# Mutating a nanobody against a Streptomyces DSBH domain-containing protein

The target is a DSBH domain-containing protein from Streptomyces, possibly one domain of it: MNAMNTNTTPVNLATALASFDEVYSPRIVARMNDYDVRIAHTLGDHVWHVHEDTDEFFLVLDGRFDIALRDADGKETTVELTKGDTFVVPRGTEHKPSSTGGSILMFEPSGTASTGDRHEGEIPDHVDSTTGHALG

The starting nanobody, numbered sequentially along the chain: QVQLVESGGGLVQAGGSLRLSCAASGSISSFKYLGWYRQAPGKQRELVAAIRNKDITGYADSVKGRFTLSRDNAKNTVYLQMNSLKPEDTAVYYCNVYDDGEYWGQGTQVTVSS

Modelled complex:
């Protein structure tokens, strides 16, 4: 018996996504172990950022999601994702998401900041620097 | 099936302006996501501008404040107004729409001379 699990009602992701309009403003839809399951709307450029100690899992729920990555030599490549694709950005990898529109699901440790442990430049106005919002 | 035809590209001096058009064969009011990408020689395709639903817009950092995305639902056309053009804006510009699937135009060349 998992005494810390209080998730007793199913969450429909389409309904949850329809309940908010903010872009790059993750909502927590579930917690499992010490991880959040988060969803977000995507549109425009995010910011270059990095999570030094945690991997970040993405699932594209709708639309298009591009992730620019920097390798250890600073060489940039872009991974282009569309509905149904999954991808893991490894810890320590600098990355910048961008989208012409869509929605994503993420798995990451609770308390992970949406703009990373560090980021490059000013946070764009349309990017919410947060550790996740409650749904509702 | 959706067909997209871009137009309005060309050669322009730095500091100049161009307006790109993307005419759709179907009603654009029904499309969930509309936008523009660009691809310069030897580079990967990158976001330029996008609009979600009918009024929520997003821009690439490199074009913010200079480019404006708009739509005319009656003409089924998406526009990209490009002001204060720089040589680094030189690229093929592609219209992109998403509804039940993703659709791309053939592209229009924009060349900005110094």
């Amino acid at each position: 018996m998992n005494a810390m699990n209080t998730n007793t009602t199913p969450v429909n992701l389409a309904t949850a996504l329809a309940s908010f309009d903010e872009v790059y403003s993750p909502r927590i839809v579930a917690r499992m172990n010490d991880y959040d399951v988060r969803i977000a709307h995507t549109l425009g450029d995010h910011v270059w950022h990095v999570h030094e100690d945690t991997d970040e899992f993405f699932l594209v729920l709708d639309g298009r999601f591009d992730i620019a990555l920097r390798d250890a030599d600073g060489k940039e490549t872009t991974v282009e994702l569309t509905k149904g694709d999954t991808f893991v950005v490894p810890r320590g990898t600098e990355h910048k998401p961008s989208s012409t529109g869509g929605s994503i699901l993420m798995f990451e440790p609770s308390g992970t900041a949406s703009t990373g442990d560090r980021h490059e430049g000013e946070i764009p106005d349309h990017v919410d620097s947060t550790t996740g919002h409650a749904l509702g | 099936q959706v067909q997209l035809v871009e137009s309005g590209g060309g050669l322009v001096q730095a500091g100049g302006s161009l307006r790109l058009s993307c005419a759709a064969s179907g009603s654009i009011s029904s499309f969930k996501y509309l936008g523009w990408y660009r691809q310069a020689p030897g580079k990967q395709r990158e976001l330029v501008a996008a609009i979600r639903n009918k009024d929520i817009t997003g821009y690439a950092d490199s074009v913010k404040g200079r480019f404006t995305l708009s739509r005319d639902n009656a003409k089924n056309t998406v526009y990209l107004q490009m002001n204060s053009l720089k040589p680094e804006d030189t690229a093929v510009y592609y219209c992109n729409v998403y509804d039940d699937g993703e659709y791309w135009g053939q592209g229009t060349q924009v060349t900005v001379s110094s």

All structures here are computed, and so is every verdict on whether a mutation helps binding, hurts it or leaves it alone; nothing was measured.

## CDR2 and the target's L43 loop

The first variant combines L34F in CDR1 with I51T and G58K in CDR2, and is predicted to bind about as well as the starting design, which remains the baseline. Binder G58 only grazes the target's L43 and G44, whereas lysine reaches far enough to rest against L43 and H126. F34 finds no lasting partner, and T51, like the isoleucine, just brushes L43. The pose shifts and framework Y37 loses its hold on the target's R64, so gains and losses may cancel.

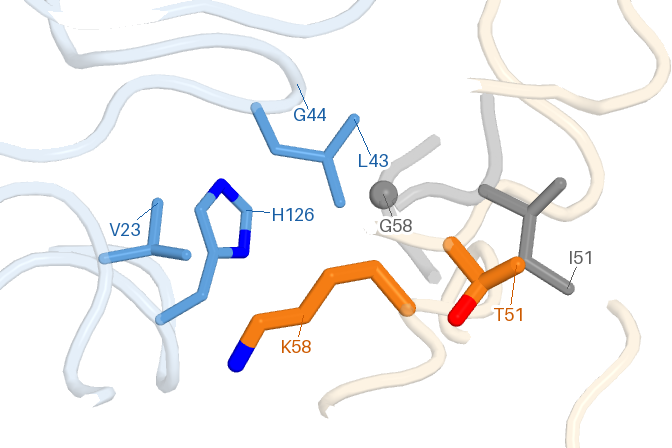
G58K and I51T near target V23, L43, G44 and H126, with old side chains in gray, new ones in orange and target residues in blue. Here and below, any dashes link polar atoms that lie close in one sampled model; only those that persist from model to model count as bonds in the text.

## CDR1 and CDR3 around the target's G63 and G101

Y33V, in CDR1, is predicted to bind far worse. The baseline tyrosine lies against the target's G63, G101 and G102, and with valine the nanobody cannot be placed reliably. Glycines leave the backbone exposed, a surface that suits a flat ring; a short, branched side chain probably cannot cover it.

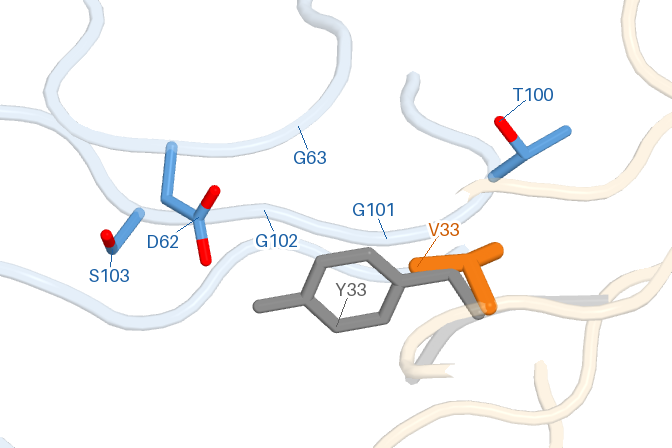
Y33V laid onto the baseline pose, near target D62, G63 and T100 to S103.

With Y33H, computed binding drops sharply, and again no dependable binding mode emerges. Histidine keeps an aromatic ring, but a smaller, more polar one with less reach. Aromaticity alone is apparently not enough for the target's glycine patch.

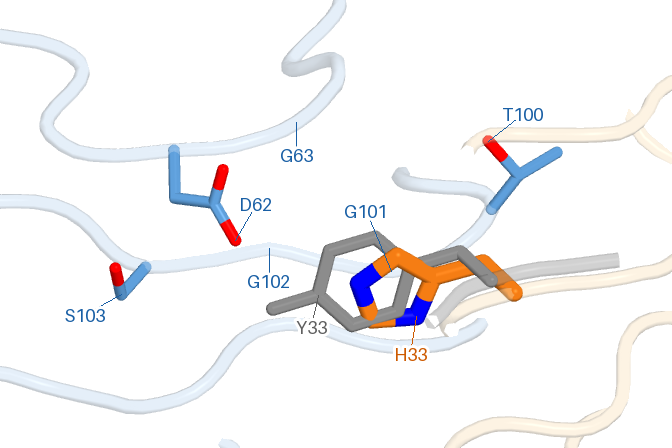
Y33H beside target D62, G63 and T100 to S103.

Y33R is predicted to destabilize the complex severely. Arginine has length, a planar tip and a charge that could suit the target's nearby D62, yet the model settles on no clear arrangement. A flexible, charged chain seems a poor substitute for a rigid ring lying on backbone.

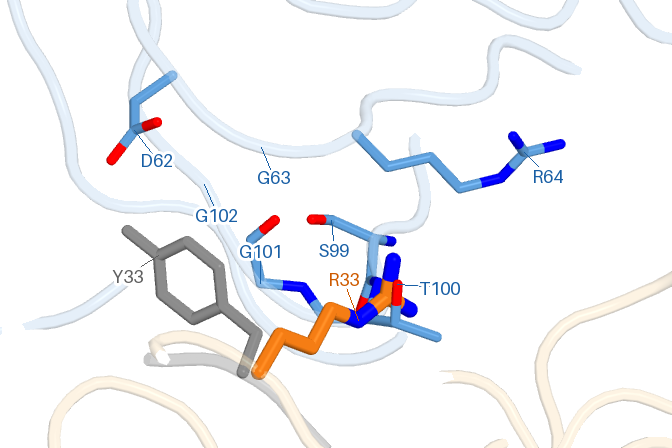
Y33R laid onto the baseline pose, near target D62 to R64 and S99 to G102.

Combining Y33H with I56M in CDR2 and N96D in CDR3 is predicted to diminish binding greatly. In the baseline, binder I56 touches the target's L43 and binder N96 hydrogen-bonds to its T100; the variant's docking is too uncertain to follow either contact. Y33H alone has a similar effect, so we learn only that the other two mutations do not rescue it.

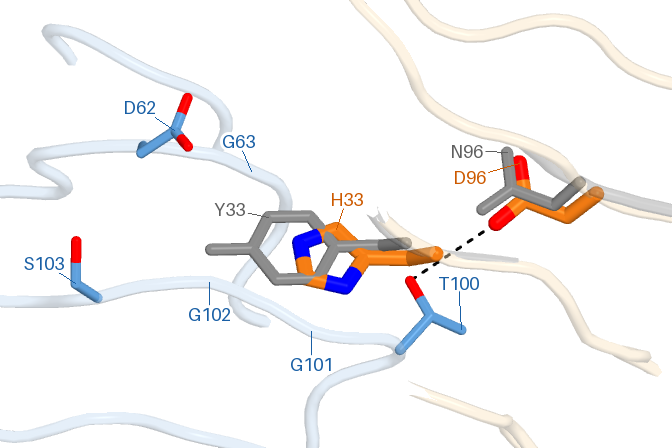
Y33H and N96D with target D62, G63 and T100 to S103.

Computed binding goes far down with Y33S, which also leaves the nanobody's position unresolved. Serine keeps a hydroxyl but holds it close to the backbone, and presumably leaves bare the target glycines that the ring covered.

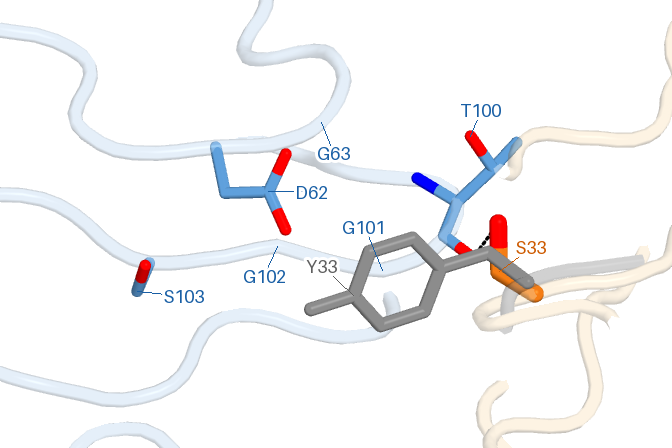
Y33S near target D62, G63 and T100 to S103.

A variant carrying T57K and G58K in CDR2 and Y98E in CDR3 is predicted to bind much worse, with no trustworthy model of the complex. Binder Y98 lies against the target's D62 and G63, hydrogen-bonding to D62 and to the G63 backbone, while binder T57 and G58 only skim the L43 loop. Glutamate removes a ring and puts negative charge near D62. That makes it the likeliest cause, since G58K was tolerated in an earlier combination, but nothing isolates it.

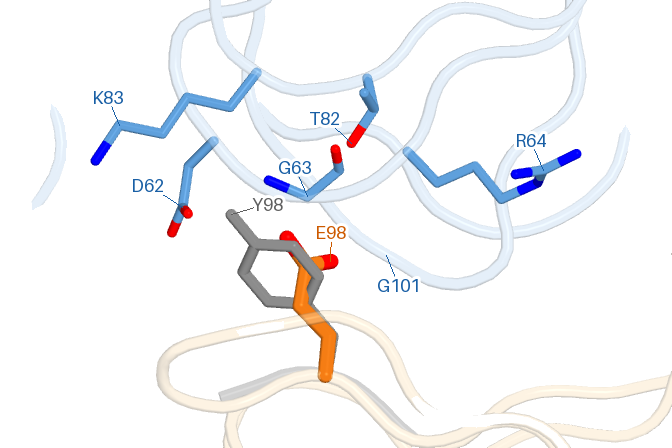
Y98E laid onto the baseline pose, near target D62 to R64, T82, K83 and G101.

Together, Y33E, I56W and E102Y are predicted to destabilize the complex heavily. No convincing docking remains, and there are several possible reasons. The ring leaves the target's glycine patch, a bulky indole replaces the isoleucine beside target L43, and CDR3 gives up the charge with which E102 forms a salt bridge to target R64.

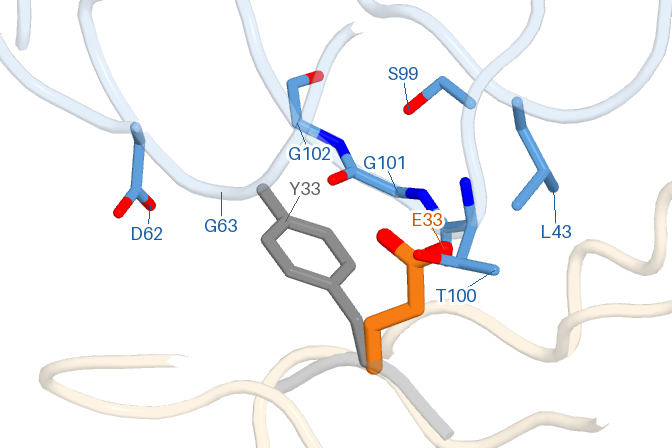
Y33E laid onto the baseline pose, near target L43, D62, G63 and S99 to G102.

Y98I on its own is predicted to diminish binding drastically, leaving the interface undefined. Isoleucine is hydrophobic, but it is not flat, and its side chain cannot hydrogen-bond to the target's D62 or G63. Ring shape, polarity or both seem to matter here.

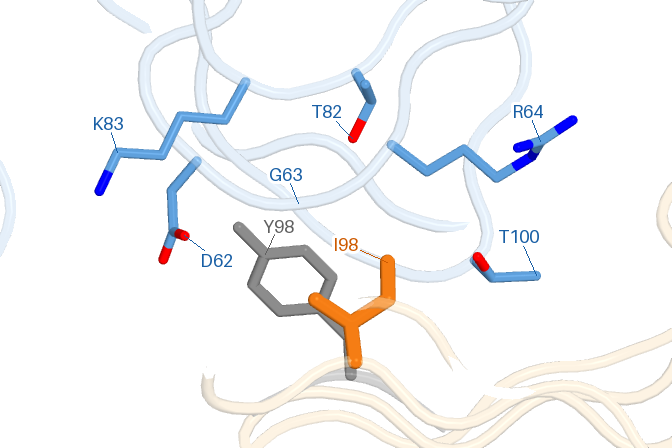
Y98I laid onto the baseline pose, near target D62 to R64, T82, K83 and T100.

The variant with L34A, G58A and Y98H is predicted to bind better, and becomes the baseline. Binder H98 gives up the tyrosine's contact with target D62, but stays against G63 and hydrogen-bonds to the G101 backbone. The methyl of binder A58 meets target L43 and H126, while A34 makes no persistent contact. In the shifted pose, binder Y33 leaves G63, touches L43 and hydrogen-bonds to the G102 backbone, and binder Y37 lets go of R64. Histidine plausibly fits because it is still a flat ring that can hydrogen-bond, though the gain belongs to the three mutations jointly.

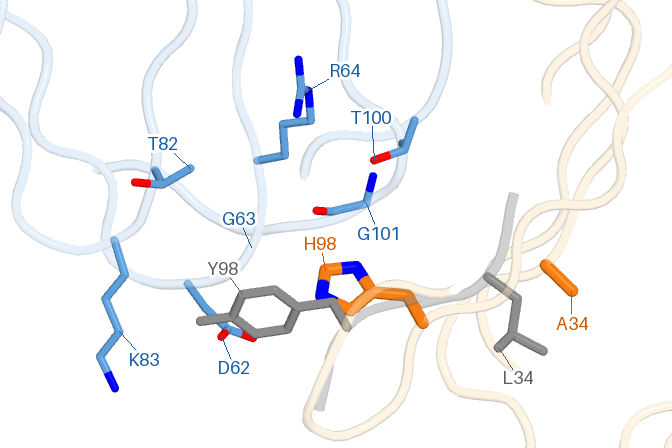
Y98H and L34A with target D62 to R64, T82, K83, T100 and G101.

On this baseline, Y33N, N96M and E102H together send computed binding steeply down. Binder N33 touches only target G101, losing the tyrosine's contacts with L43 and G102. Binder M96 lies against T100, as the asparagine did. Binder H102 rests on R64 and T82, but without the glutamate's salt bridge to R64 or hydrogen bond to T100. The pose moves too, and binder K54 replaces R52 as the charge partner of target D21. The lost ring and the lost CDR3 salt bridge could both contribute.

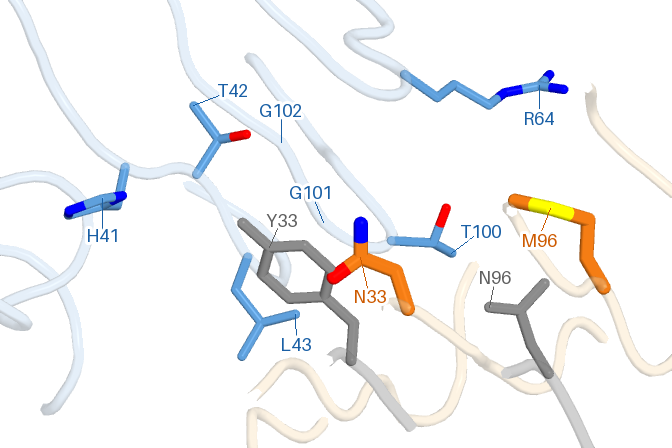
Y33N and N96M near target H41 to L43, R64 and T100 to G102.

Y33L is predicted to bind far worse than the baseline, and yields no well-defined complex. Leucine might suit the target's L43, but it offers neither a flat face for G101 and G102 nor a hydroxyl for hydrogen bonding. Hydrophobic bulk alone does not appear to replace tyrosine.

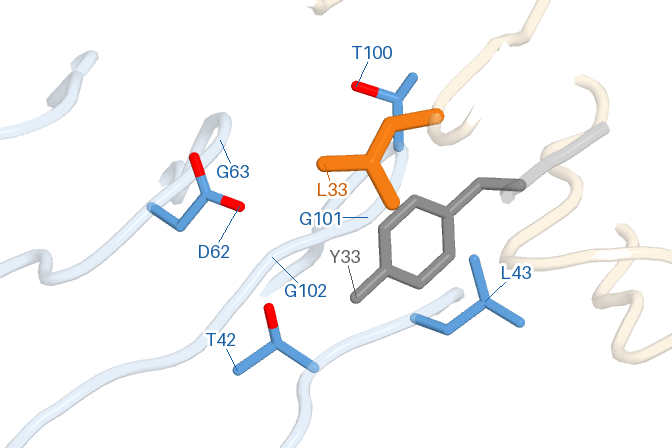
Y33L with target T42, L43, D62, G63 and T100 to G102.

## CDR2 between the target's D21 and T100

R52H leaves computed binding essentially unchanged and is not kept. The arginine makes a salt bridge with target D21, hydrogen-bonds to its backbone, and also engages H41. Histidine gives all this up and simply leans on target L43, while the pose shifts so that binder Y33 contacts D62 and G63. The arginine's polar network looks valuable, but is apparently replaceable.

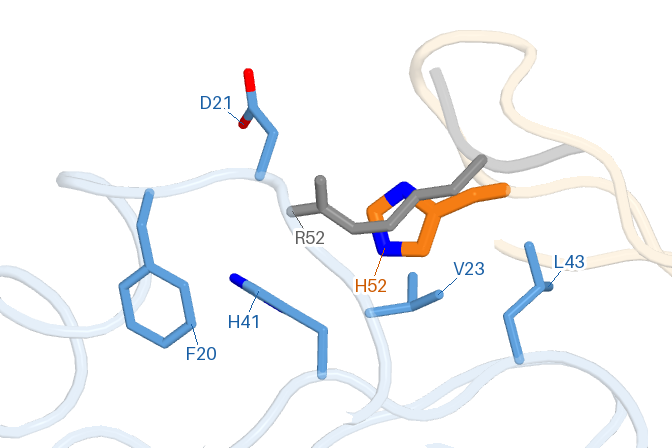
R52H among target F20, D21, V23, H41 and L43.

I56K is predicted to boost binding and is carried forward. The isoleucine sits against the target's D21 and V23; the lysine lies along V23 and L43. Its methylenes can provide nonpolar contact, and its charge may suit this acidic neighborhood, although it forms no salt bridge. Binder Y33 again moves onto D62 and G63, hydrogen-bonding to D62. The same shift accompanied R52H without a gain, so the contacts explain this result only partly.

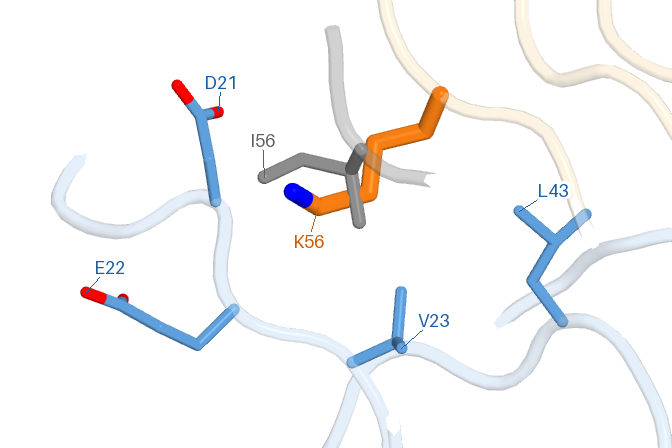
I56K beside target D21, E22, V23 and L43.

G35D, A50E and E102D in combination are predicted to destabilize the complex greatly, and the nanobody has no reliable placement. In the baseline, binder G35 just grazes target T100, and binder A50 fits against L43 and T100. Larger, charged side chains there probably crowd T100 and are costly to bury. Aspartate at binder position 102 keeps the charge but shortens the reach toward target R64. These effects cannot be separated.

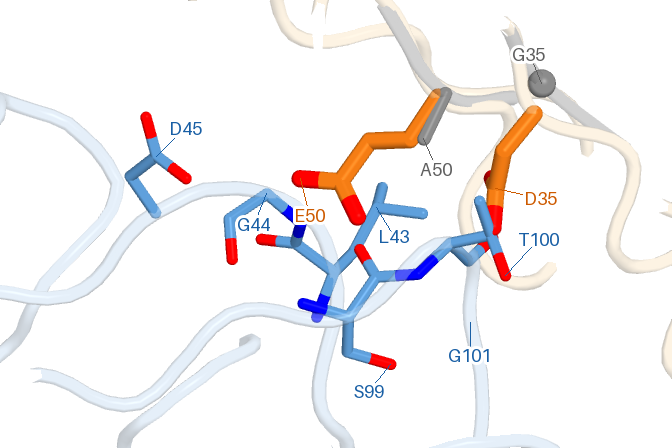
A50E and G35D laid onto the baseline pose, near target L43 to D45 and S99 to G101.

With R52N, computed binding goes up, and this variant becomes the baseline. By now the arginine has no salt bridge to target D21, only a hydrogen bond to its backbone and contact with L43. Asparagine keeps the L43 contact. Binder K54 settles against D21 and binder A58 against H126, while Y37 loses a hydrogen bond to target D66 and A50 leaves L43. A compact residue may let CDR2 seat more easily, though histidine brought no gain on the earlier baseline.

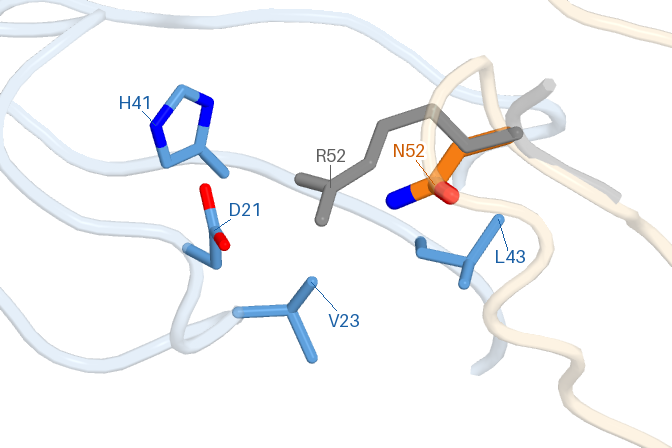
R52N near target D21, V23, H41 and L43.

## CDR1 at the target's D62

K32R is predicted to bind about as well as the baseline, so the lysine stays. Both side chains form a salt bridge with the target's D62, which suggests that either positively charged group can serve.

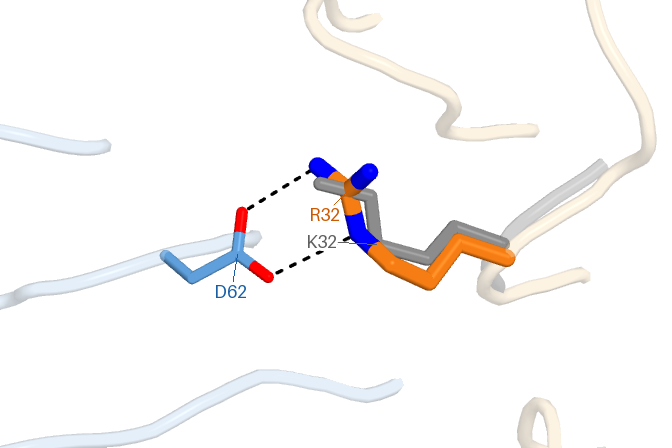
K32R with target D62.

## What this target wants from a binder

The best design carries L34A, R52N, I56K, G58A and Y98H. It is predicted to bind far better than the start, with a confidently modelled interface.

Its sequence: QVQLVESGGGLVQAGGSLRLSCAASGSISSFKYAGWYRQAPGKQRELVAAINNKDKTAYADSVKGRFTLSRDNAKNTVYLQMNSLKPEDTAVYYCNVHDDGEYWGQGTQVTVSS

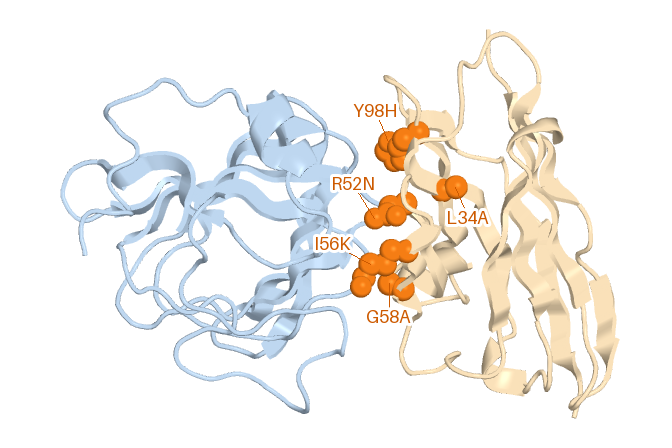
The final complex, with the target in pale blue, the binder in pale orange and side chains that differ from the start as orange spheres.

Above all, the predictions favor tyrosine at binder position 33, covering the target's G63, G101 and G102 and hydrogen-bonding to D62. Every replacement tried, alone or in combination, sharply lowers computed binding; phenylalanine and tryptophan are untested. Beside it, binder position 98 appears to need a ring that can hydrogen-bond, tyrosine or histidine, against target G63.

Charge pairs flank these rings: binder K32, or arginine, with target D62, binder E102 with target R64, and framework R45 with target E80. Framework W104 also lies against R64. The target's T100 is surrounded by binder Y37, L47, A50 and N96, with Y37 and N96 supplying hydrogen bonds. Apart from position 32, none of these binder positions was changed alone, so their importance is inferred mainly from the structure.

CDR2 is more adaptable along the target's L43 loop. The predictions favor asparagine at binder position 52 and lysine at 56, although K56 is not among the steady contacts of the final model. Alanine at 58, part of a favorable combination, meets target L43 and H126.

The predictions argue against replacing binder Y33 or putting isoleucine at 98. More tentatively, since the evidence comes from combined mutations, they disfavor acidic side chains at binder positions 35, 50 and 98, and giving up the glutamate at 102.